Cas2 is a CRISPR-associated protein that works with Cas1 to store fragments of foreign DNA in a microbe's genome. Here it is the target for a nanobody.

The Cas2 sequence: MKMNTILISYDLRAPGKDYPKLKSHLESYGNWAKPLESVWLIRTALTAVQVRDAAKNNVDQNDKIFAVDITSKESAWNNLSNDVSQWIQSNWK

The starting nanobody: DVQLVESGGGLVQPGGSLRLSCAASGDISRFGETGWYRQAPGKQRELVATIFKSGVTVYADSVKGRFTISRDNAKNTVYLQMNSLRPEDTAVYYCNAYRATSPRPTDEYWGQGTLVTVSS

Backbone model:
Amino acid sequence: MKMNTILISYDLRAPGKDYPKLKSHLESYGNWAKPLESVWLIRTALTAVQVRDAAKNNVDQNDKIFAVDITSKESAWNNLSNDVSQWIQSNWK
Amino acid sequence: DVQLVESGGGLVQPGGSLRLSCAASGDISRFGETGWYRQAPGKQRELVATIFKSGVTVYADSVKGRFTISRDNAKNTVYLQMNSLRPEDTAVYYCNAYRATSPRPTDEYWGQGTLVTVSS
Repeated sequence: MKMNTILISYDLRAPGKDYPKLKSHLESYGNWAKPLESVWLIRTALTAVQVRDAAKNNVDQNDKIFAVDITSKESAWNNLSNDVSQWIQSNWK
Repeated sequence: DVQLVESGGGLVQPGGSLRLSCAASGDISRFGETGWYRQAPGKQRELVATIFKSGVTVYADSVKGRFTISRDNAKNTVYLQMNSLRPEDTAVYYCNAYRATSPRPTDEYWGQGTLVTVSS
């Protein structure tokens, strides 16, 4: 089965209003990590377009969302938690 | 600790309909993501439809407009209504569920599959 690693990031104009819904939605994926405040990594059978479309249901028209399929692309990081680092090592290819 | 059991598969003619059920042995309200996958002979297992705890749904392009996924937390069941069936929909259909967890390996559950055959 083809599994993708999707990076999704956002810029919320009214985070007190929109973020609780978006956070709850993103946490409902079975397999995710959150390396940065506005960046999530999702291991899923969905495409980047599908991940973006599902996330749109939880934000306002003024919010910015960016999703990209980064499966098997070279990655590097500094000062991420052990849990996130292990997740990346296990969920990339 | 949770079992998923699919039912409702069978033989149907092109253009026909089937409703698949996925009964969980535990409380499905704990699962953030539930869905249906299928595997045709000689092919990889592929996504058919996903429904999130929030009610958001996602469909493969090949089934949009024909299939509908739904979830009934009171009955601990996920459904797949399949209309306008085609021979290329012939496959073993698997139910799948994930618990949403913090960044670590999550609990992933699969059913045993139910066979759908679309043929004259």

The site on Cas2 runs from helical His25 and Ser28, through a loop at Tyr29 and Gly30, to Trp32 on a strand. It also takes in Met1, Ala45, Leu46 and neighboring helices. Numbering is sequential along each chain, with no antibody scheme.

Every structure and outcome here is computed, and none comes from a binding measurement. Each mutant is built on the best design so far and compared with it. Replaced residues always belong to the nanobody, and the residues they touch belong to Cas2.

## Four replacements in CDR3

What happens with isoleucine in place of Tyr98, serine in place of Thr101, threonine in place of Pro103 and glycine in place of Thr106? Tyr98 and Thr106 contact Gly30, Pro103 rests against Trp32, and Thr101 has no regular partner.

The set is predicted to be harmless but no improvement, so it is dropped. New backbone hydrogen bonds to Tyr29 and Trp32 may be offset by one lost at Ser28.

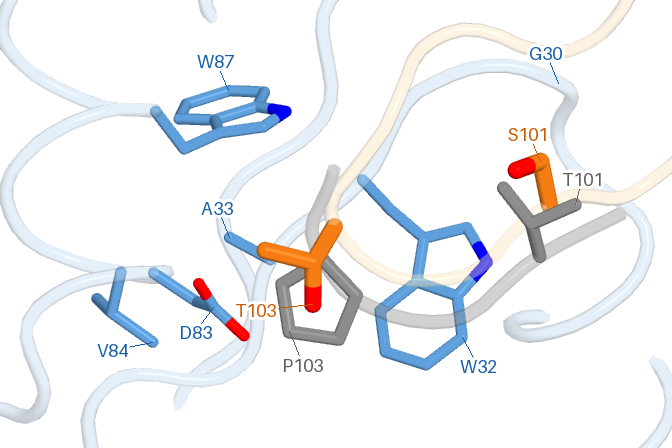
Threonine in place of Pro103 and serine in place of Thr101 near Cas2's Trp32 and Asp83, with old side chains gray, new ones orange and target residues blue. The close-ups each come from a single predicted structure, whose polar contacts are dashed; the discussion ignores those that don't recur across predictions.

## Aspartate at 52

What does aspartate do in place of Phe52? This CDR2 ring lies against His25, Ser28, Tyr29 and Leu46.

The replacement is predicted to be very harmful. No reliable binding arrangement emerges, probably because a short, charged side chain cannot cover this partly nonpolar patch.

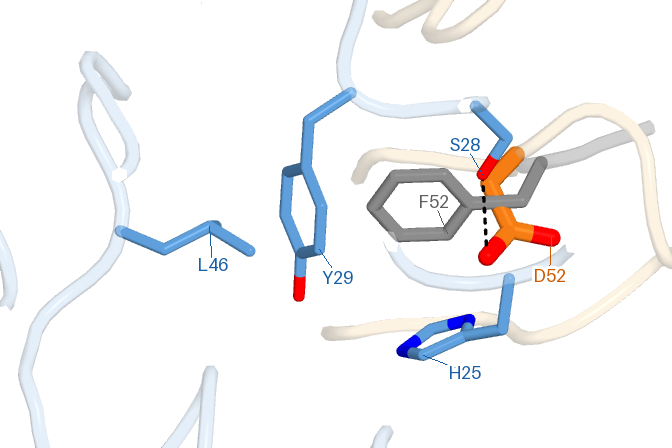
Aspartate in place of Phe52, with Cas2's His25, Ser28, Tyr29 and Leu46.

## Isoleucine at 56

How does isoleucine fare in place of Val56, a CDR2 residue that touches Ala54?

It is predicted to be helpful, and this mutant becomes the best design so far. Isoleucine keeps the Ala54 contact and adds His25 and Asn57, so its extra carbon likely fills space between two target helices.

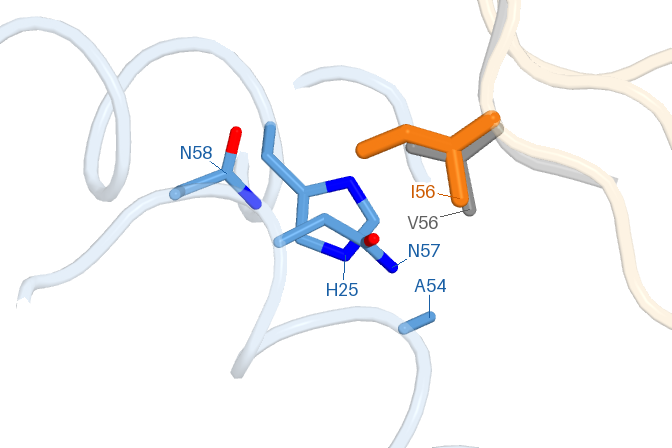
Isoleucine in place of Val56, beside Cas2's His25, Ala54 and Asn57.

## Positions 101 and 104

What about serine in place of Thr101 and glycine in place of Arg104? Neither CDR3 residue consistently touches Cas2 at this stage.

The pair is predicted to be harmless, with no real gain, and is not kept. Gly104 makes a backbone hydrogen bond with Trp32, but an extra bond need not improve a design.

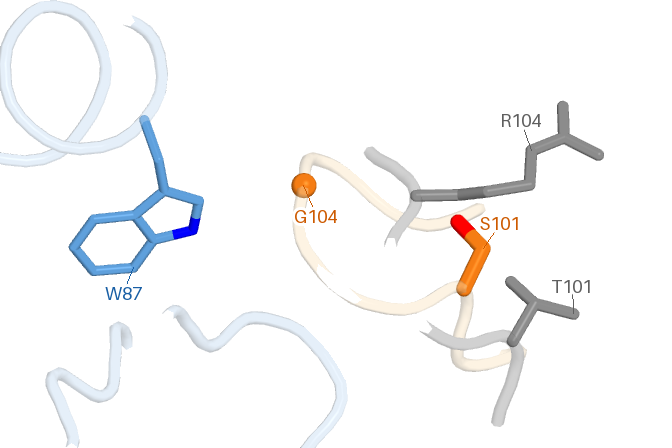
Glycine in place of Arg104 and serine in place of Thr101, with Cas2's Trp87.

## Across CDR1 and CDR2

What follows from asparagine in place of Gly32, histidine in place of Glu33, leucine in place of Lys53 and asparagine in place of Ile56? Gly32 grazes Ser28, Lys53 leans on it, Glu33 hydrogen-bonds to Ser28 and Gly30, and Ile56 meets His25, Ala54 and Asn57.

Together they are predicted to be very harmful. No convincing complex forms, and the blame cannot be assigned to one replacement.

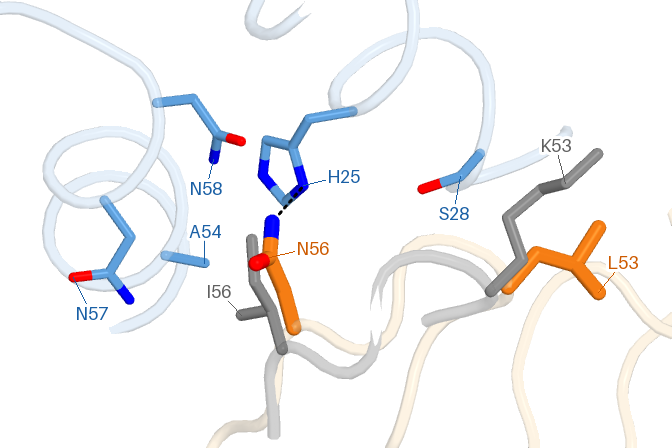
Asparagine in place of Ile56 and leucine in place of Lys53, near Cas2's His25, Ser28 and Ala54.

## Proline at 58

What is the effect of proline in place of Val58, which sits in CDR2 against Leu46 and Gln50?

This one is predicted to be harmful. Proline retains Leu46 but loses Gln50, perhaps because its ring constrains the backbone and projects differently from valine's branches.

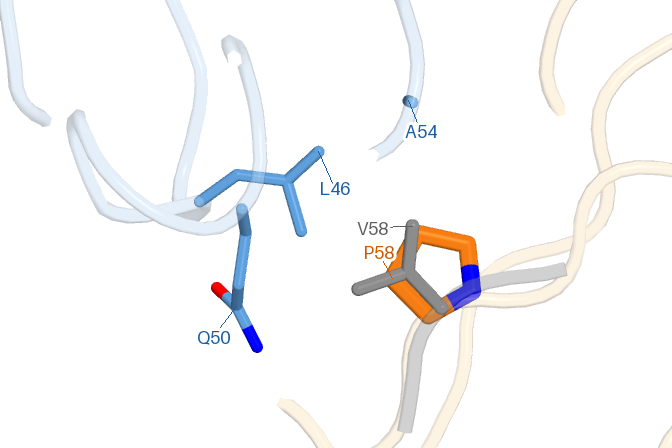
Proline in place of Val58, with Cas2's Leu46, Gln50 and Ala54.

## Position 52 with CDR3

How about tryptophan in place of Phe52, aspartate in place of Tyr98, arginine in place of Pro103 and tyrosine in place of Thr106? Phe52 covers His25, Ser28 and Tyr29, while the CDR3 trio contacts Gly30 and Trp32.

The mutant is predicted to be very harmful, and it cannot be placed reliably on Cas2. Tryptophan may be too bulky, though the other replacements could equally be responsible.

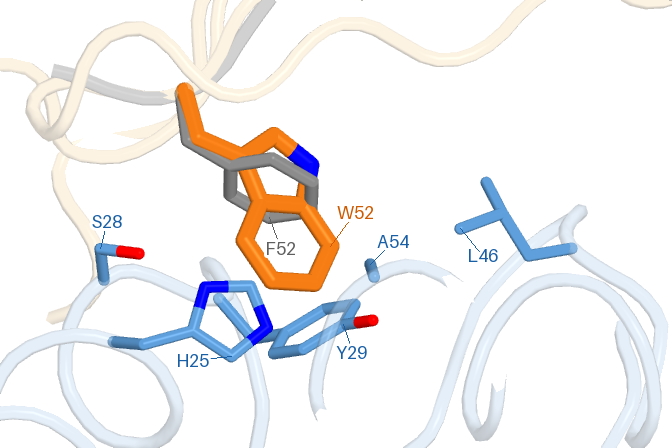
Tryptophan in place of Phe52, overlaid on the earlier design's pose near Cas2's His25, Ser28 and Tyr29.

## Across all three loops

What comes of alanine in place of Gly32, threonine in place of Phe52, valine in place of Ile56 and glycine in place of Arg99? Phe52 and Ile56 share His25, while Gly32 and Arg99 brush Ser28 and Gly30, respectively.

This combination is predicted to be very harmful, leaving no dependable pose. Shrinking Phe52 is a likely cause, and valine at 56 also undoes the earlier gain.

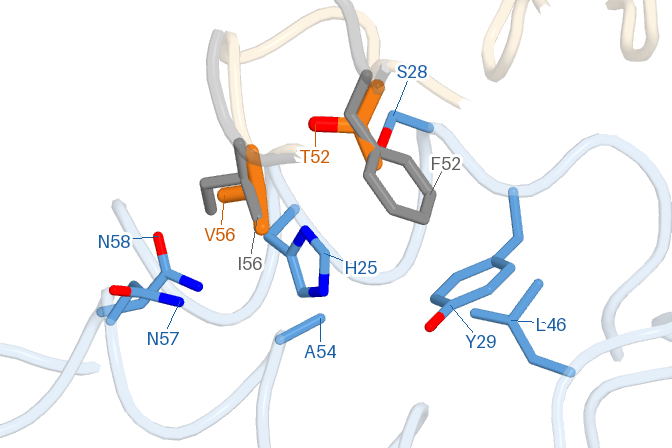
Threonine in place of Phe52 and valine in place of Ile56, laid onto the earlier pose by Cas2's His25, Tyr29 and Ala54.

## Positions 54 and 98

What happens with glutamate in place of Ser54 and isoleucine in place of Tyr98? Ser54 in CDR2 has no regular partner, and Tyr98 in CDR3 lies on Gly30.

The pairing is predicted to be harmful. Glu54 gains a hydrogen bond to His25, but Ile98 only skims Tyr29 and Gly30, and the nanobody's Glu33 loses its bond to Gly30. The losses at this loop may outweigh the gain.

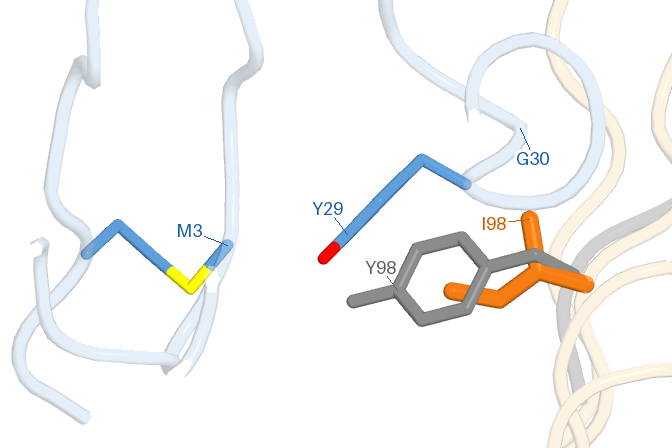
Isoleucine in place of Tyr98, near Cas2's Met3, Tyr29 and Gly30.

## Position 56 with CDR3

How does the nanobody respond to glutamine in place of Ile56, alanine in place of Tyr98, serine in place of Thr101 and threonine in place of Ser102? Ile56 touches His25, Ala54 and Asn57, Tyr98 meets Gly30, Ser102 meets Trp32, and Thr101 has no lasting contact.

The set is predicted to be helpful, and all four replacements carry forward. Gln56 hydrogen-bonds to Asn58 and the Ala54 backbone, Ala98 scarcely reaches Gly30, and the nanobody's Ala100 settles against Trp32. Either the new bonds or a shifted CDR3 could explain the gain.

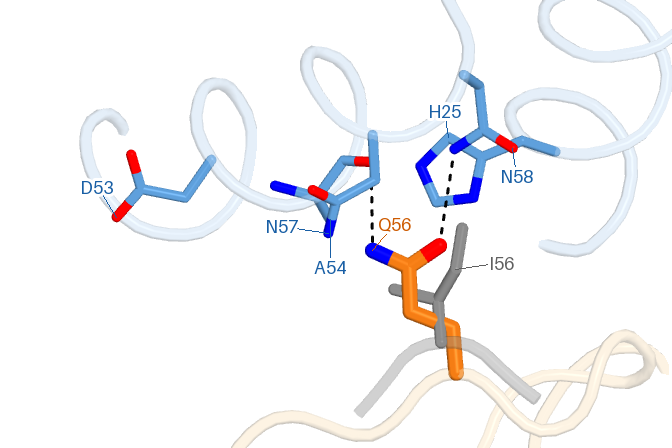
Glutamine in place of Ile56, with Cas2's Ala54, Asn57 and Asn58.

## Moving aromatic rings

What about phenylalanine in place of both Gly32 and Ala98, valine in place of Phe52 and tyrosine in place of Val58? The first two hardly touch Cas2, whereas Phe52 covers His25, Ser28 and Tyr29, and Val58 meets Leu46 and Gln50.

These are predicted to be very harmful, with no trustworthy complex to inspect. Losing the ring at 52 and crowding other positions are both plausible reasons.

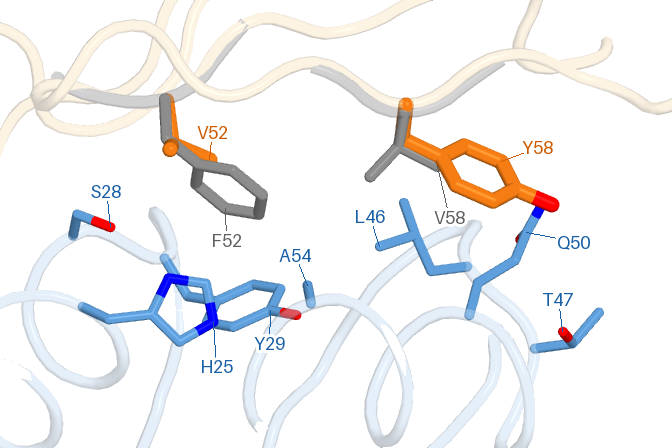
Valine in place of Phe52 and tyrosine in place of Val58, overlaid on the earlier pose near Cas2's Tyr29, Leu46 and Gln50.

## Positions 33 and 59

What do arginine in place of Glu33 and methionine in place of Tyr59 bring? Glu33 in CDR1 hydrogen-bonds to the Ser28 and Gly30 backbones, and Tyr59 in CDR2 bonds through its backbone to Gln50.

They are predicted to be harmful. Arg33 bonds to the Tyr29 backbone instead, and Met59 only grazes Gln50. The lost bonds at either position could account for the setback.

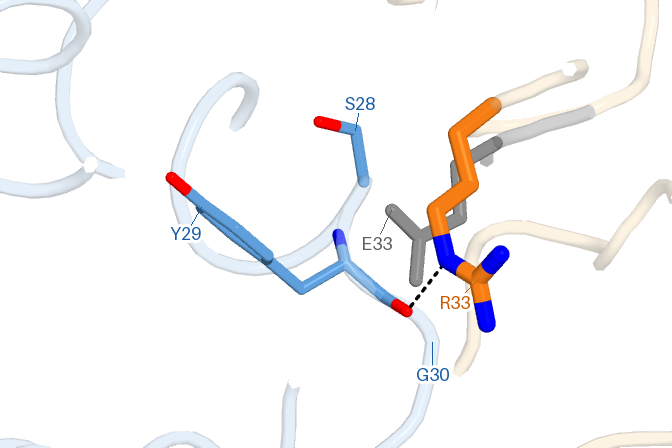
Arginine in place of Glu33, beside Cas2's Ser28, Tyr29 and Gly30.

## CDR1 and CDR3 together

What results from tryptophan in place of Gly32, threonine in place of Glu33, aspartate in place of Ala100 and serine in place of Thr106? Gly32 brushes Ser28, and the other three all hydrogen-bond to Gly30.

The mutant is predicted to be very harmful. Thr33 bonds to Ser28 and Asp100 lies against Glu27, while Trp at 32 finds no regular partner. All three Gly30 bonds vanish, which probably hurts, as may the meeting of two acidic side chains.

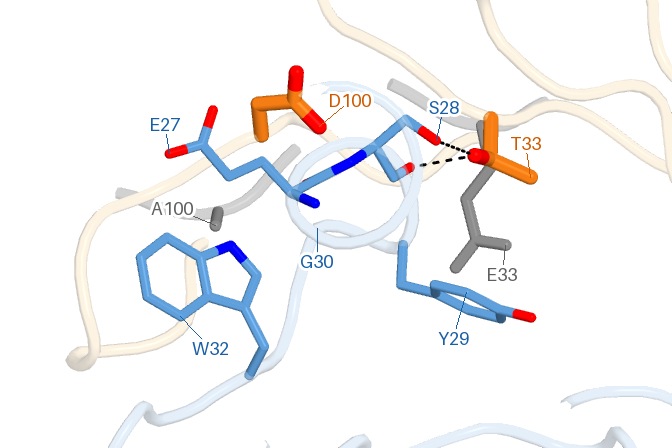
Aspartate in place of Ala100 and threonine in place of Glu33, with Cas2's Glu27, Ser28 and Gly30.

## Isoleucine at 33

How does isoleucine alone fare in place of Glu33, which touches Tyr29 between its bonds to Ser28 and Gly30?

It is predicted to be very harmful. The Ser28 backbone bond and Tyr29 contact survive, but a hydrocarbon side chain cannot hydrogen-bond to Gly30. This suggests that the position needs polarity as well as shape.

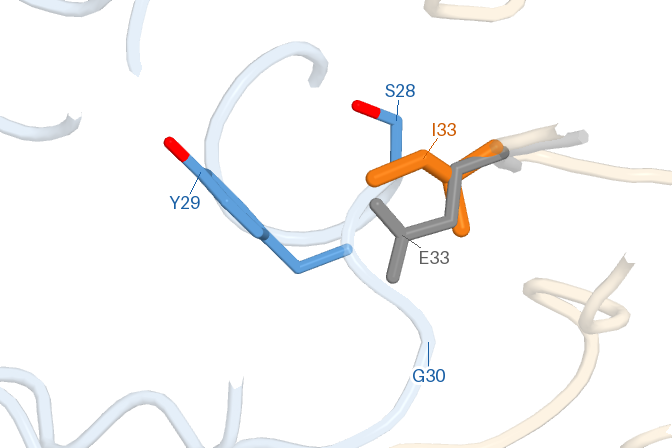
Isoleucine in place of Glu33, beside Cas2's Ser28, Tyr29 and Gly30.

## Positions 56, 99, 100 and 104

What happens with leucine in place of Gln56, glycine in place of both Arg99 and Ala100, and tyrosine in place of Arg104? Gln56 bonds to Ala54 and Asn58, Arg99 skims Gly30, Ala100 holds Gly30 and Trp32, and Arg104 now bonds to Gln86.

Collectively they are predicted to be harmful. Leu56 rests on Ala54 and Asn57, Tyr104 rests on Asp83 and Trp87, and Gly100 lets go. Hydrogen bonds disappear at all three positions, a possible explanation.

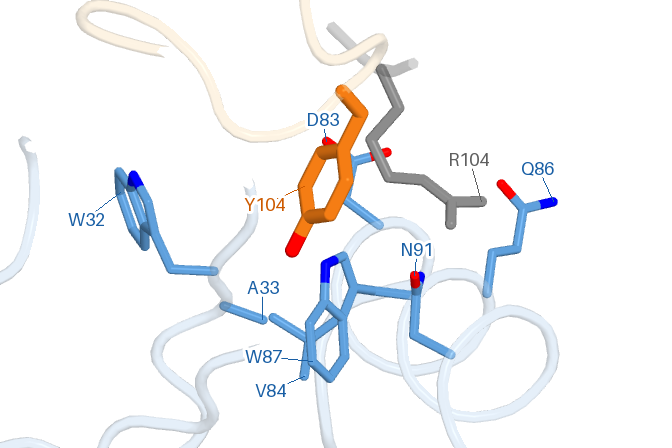
Tyrosine in place of Arg104, near Cas2's Asp83, Gln86 and Trp87.

## Alanine at 52

What does alanine do in place of Phe52, the ring against His25, Ser28 and Tyr29?

The replacement is predicted to be very harmful and yields no credible pose. Since alanine is uncharged, the missing ring itself probably explains much of the earlier aspartate result too.

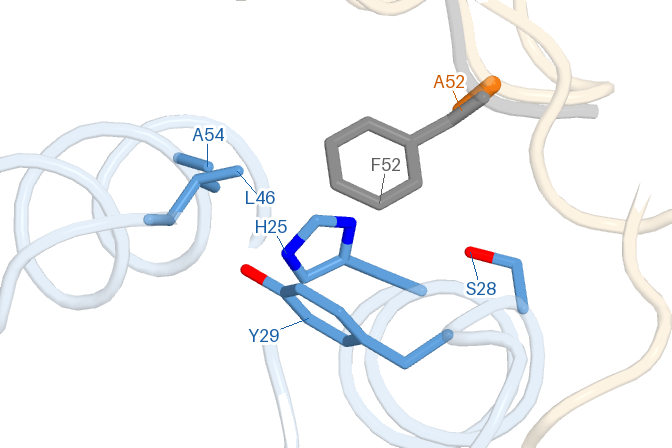
Alanine in place of Phe52, laid onto the earlier pose by Cas2's His25, Ser28 and Tyr29.

## Positions 56 and 106

How about isoleucine in place of Gln56 and glycine in place of Thr106? Gln56 hydrogen-bonds to Ala54 and Asn58, and Thr106 to Gly30 and Asn31.

Despite giving up those bonds, the pair is predicted to be helpful and joins the best design so far. Ile56 regains His25, Gly106 has no regular partner, and the nanobody's Arg104 gains contact with Cas2's Ala33. Closer packing at 56, a more flexible CDR3 or both may be responsible.

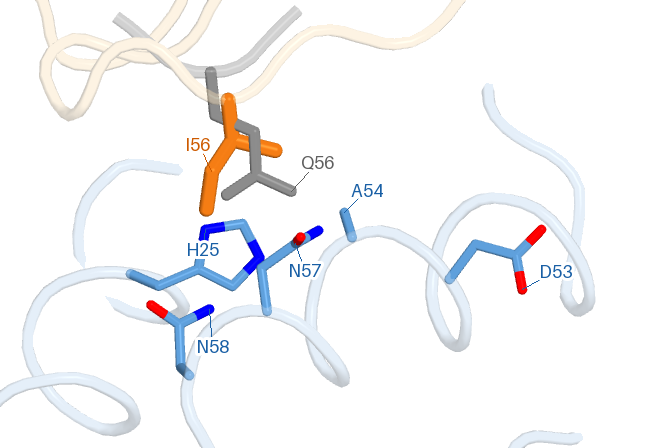
Isoleucine in place of Gln56, with Cas2's His25, Ala54 and Asn57.

## CDR2 and CDR3 together

What follows from aspartate in place of Ser54, threonine in place of Ile56, and leucine in place of both Arg99 and Pro105? Only Ile56 has substantial contacts, with His25, Ala54 and Asn57.

This set is predicted to be very harmful. Asp54 bonds to His25 and Asn58, but Thr56 keeps only Ala54, and CDR3 loses bonds to Gly30 and Trp32. The new polar contacts apparently cannot compensate.

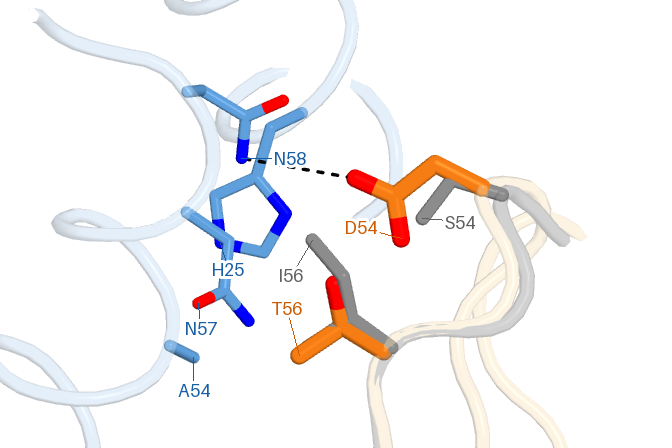
Threonine in place of Ile56 and aspartate in place of Ser54, near Cas2's His25, Ala54 and Asn58.

## Threonine at 99

What is the effect of threonine in place of Arg99, a CDR3 residue that lightly touches Gly30?

It is predicted to be harmful. Thr99 touches just as lightly, but the nanobody's Glu33 and Ala100 lose backbone bonds to Ser28 and Gly30, even as its Gly106 gains one to Gly30. Arginine may help indirectly by positioning the loops.

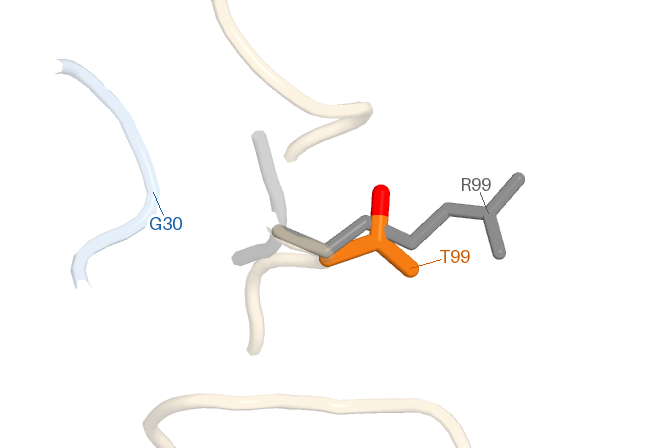
Threonine in place of Arg99, beside Cas2's Gly30.

## What Cas2 wants from a binder

The best design overall is predicted to be far better than the start. It has isoleucine in place of Val56, alanine in place of Tyr98, serine in place of Thr101, threonine in place of Ser102 and glycine in place of Thr106.

Its sequence: DVQLVESGGGLVQPGGSLRLSCAASGDISRFGETGWYRQAPGKQRELVATIFKSGITVYADSVKGRFTISRDNAKNTVYLQMNSLRPEDTAVYYCNAARASTPRPGDEYWGQGTLVTVSS

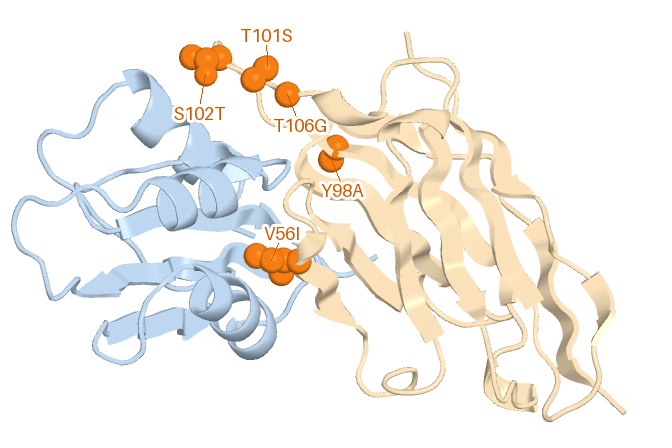
The final complex, with Cas2 pale blue, the nanobody pale orange and side chains that differ from the start as orange spheres.

The predictions favor a nonpolar CDR2 surface: phenylalanine at 52 against Cas2's His25, Ser28 and Tyr29, isoleucine at 56 reaching His25, Ala54 and Asn57, and valine at 58 on Leu46 and Gln50. Glutamine also appears workable at 56. The nanobody's framework residues Tyr37, Arg45, Leu47 and Trp110, never varied here, cover Cas2's Met1, Ala45 and Leu46.

They also favor hydrogen bonds to the target's backbone. Glutamate at 33 engages Ser28 and Gly30, alanine at 100 bonds to Gly30 while touching Trp32, and arginine at 104 bonds to Trp32 and forms a salt bridge with Asp83, although it was dispensable in an earlier design. Small side chains are accommodated at 98 and 106.

The predictions argue against shrinking the nanobody's Phe52, making its Glu33 nonpolar or putting proline at 58, and against assuming that a residue with little target contact, such as Arg99, is free to change.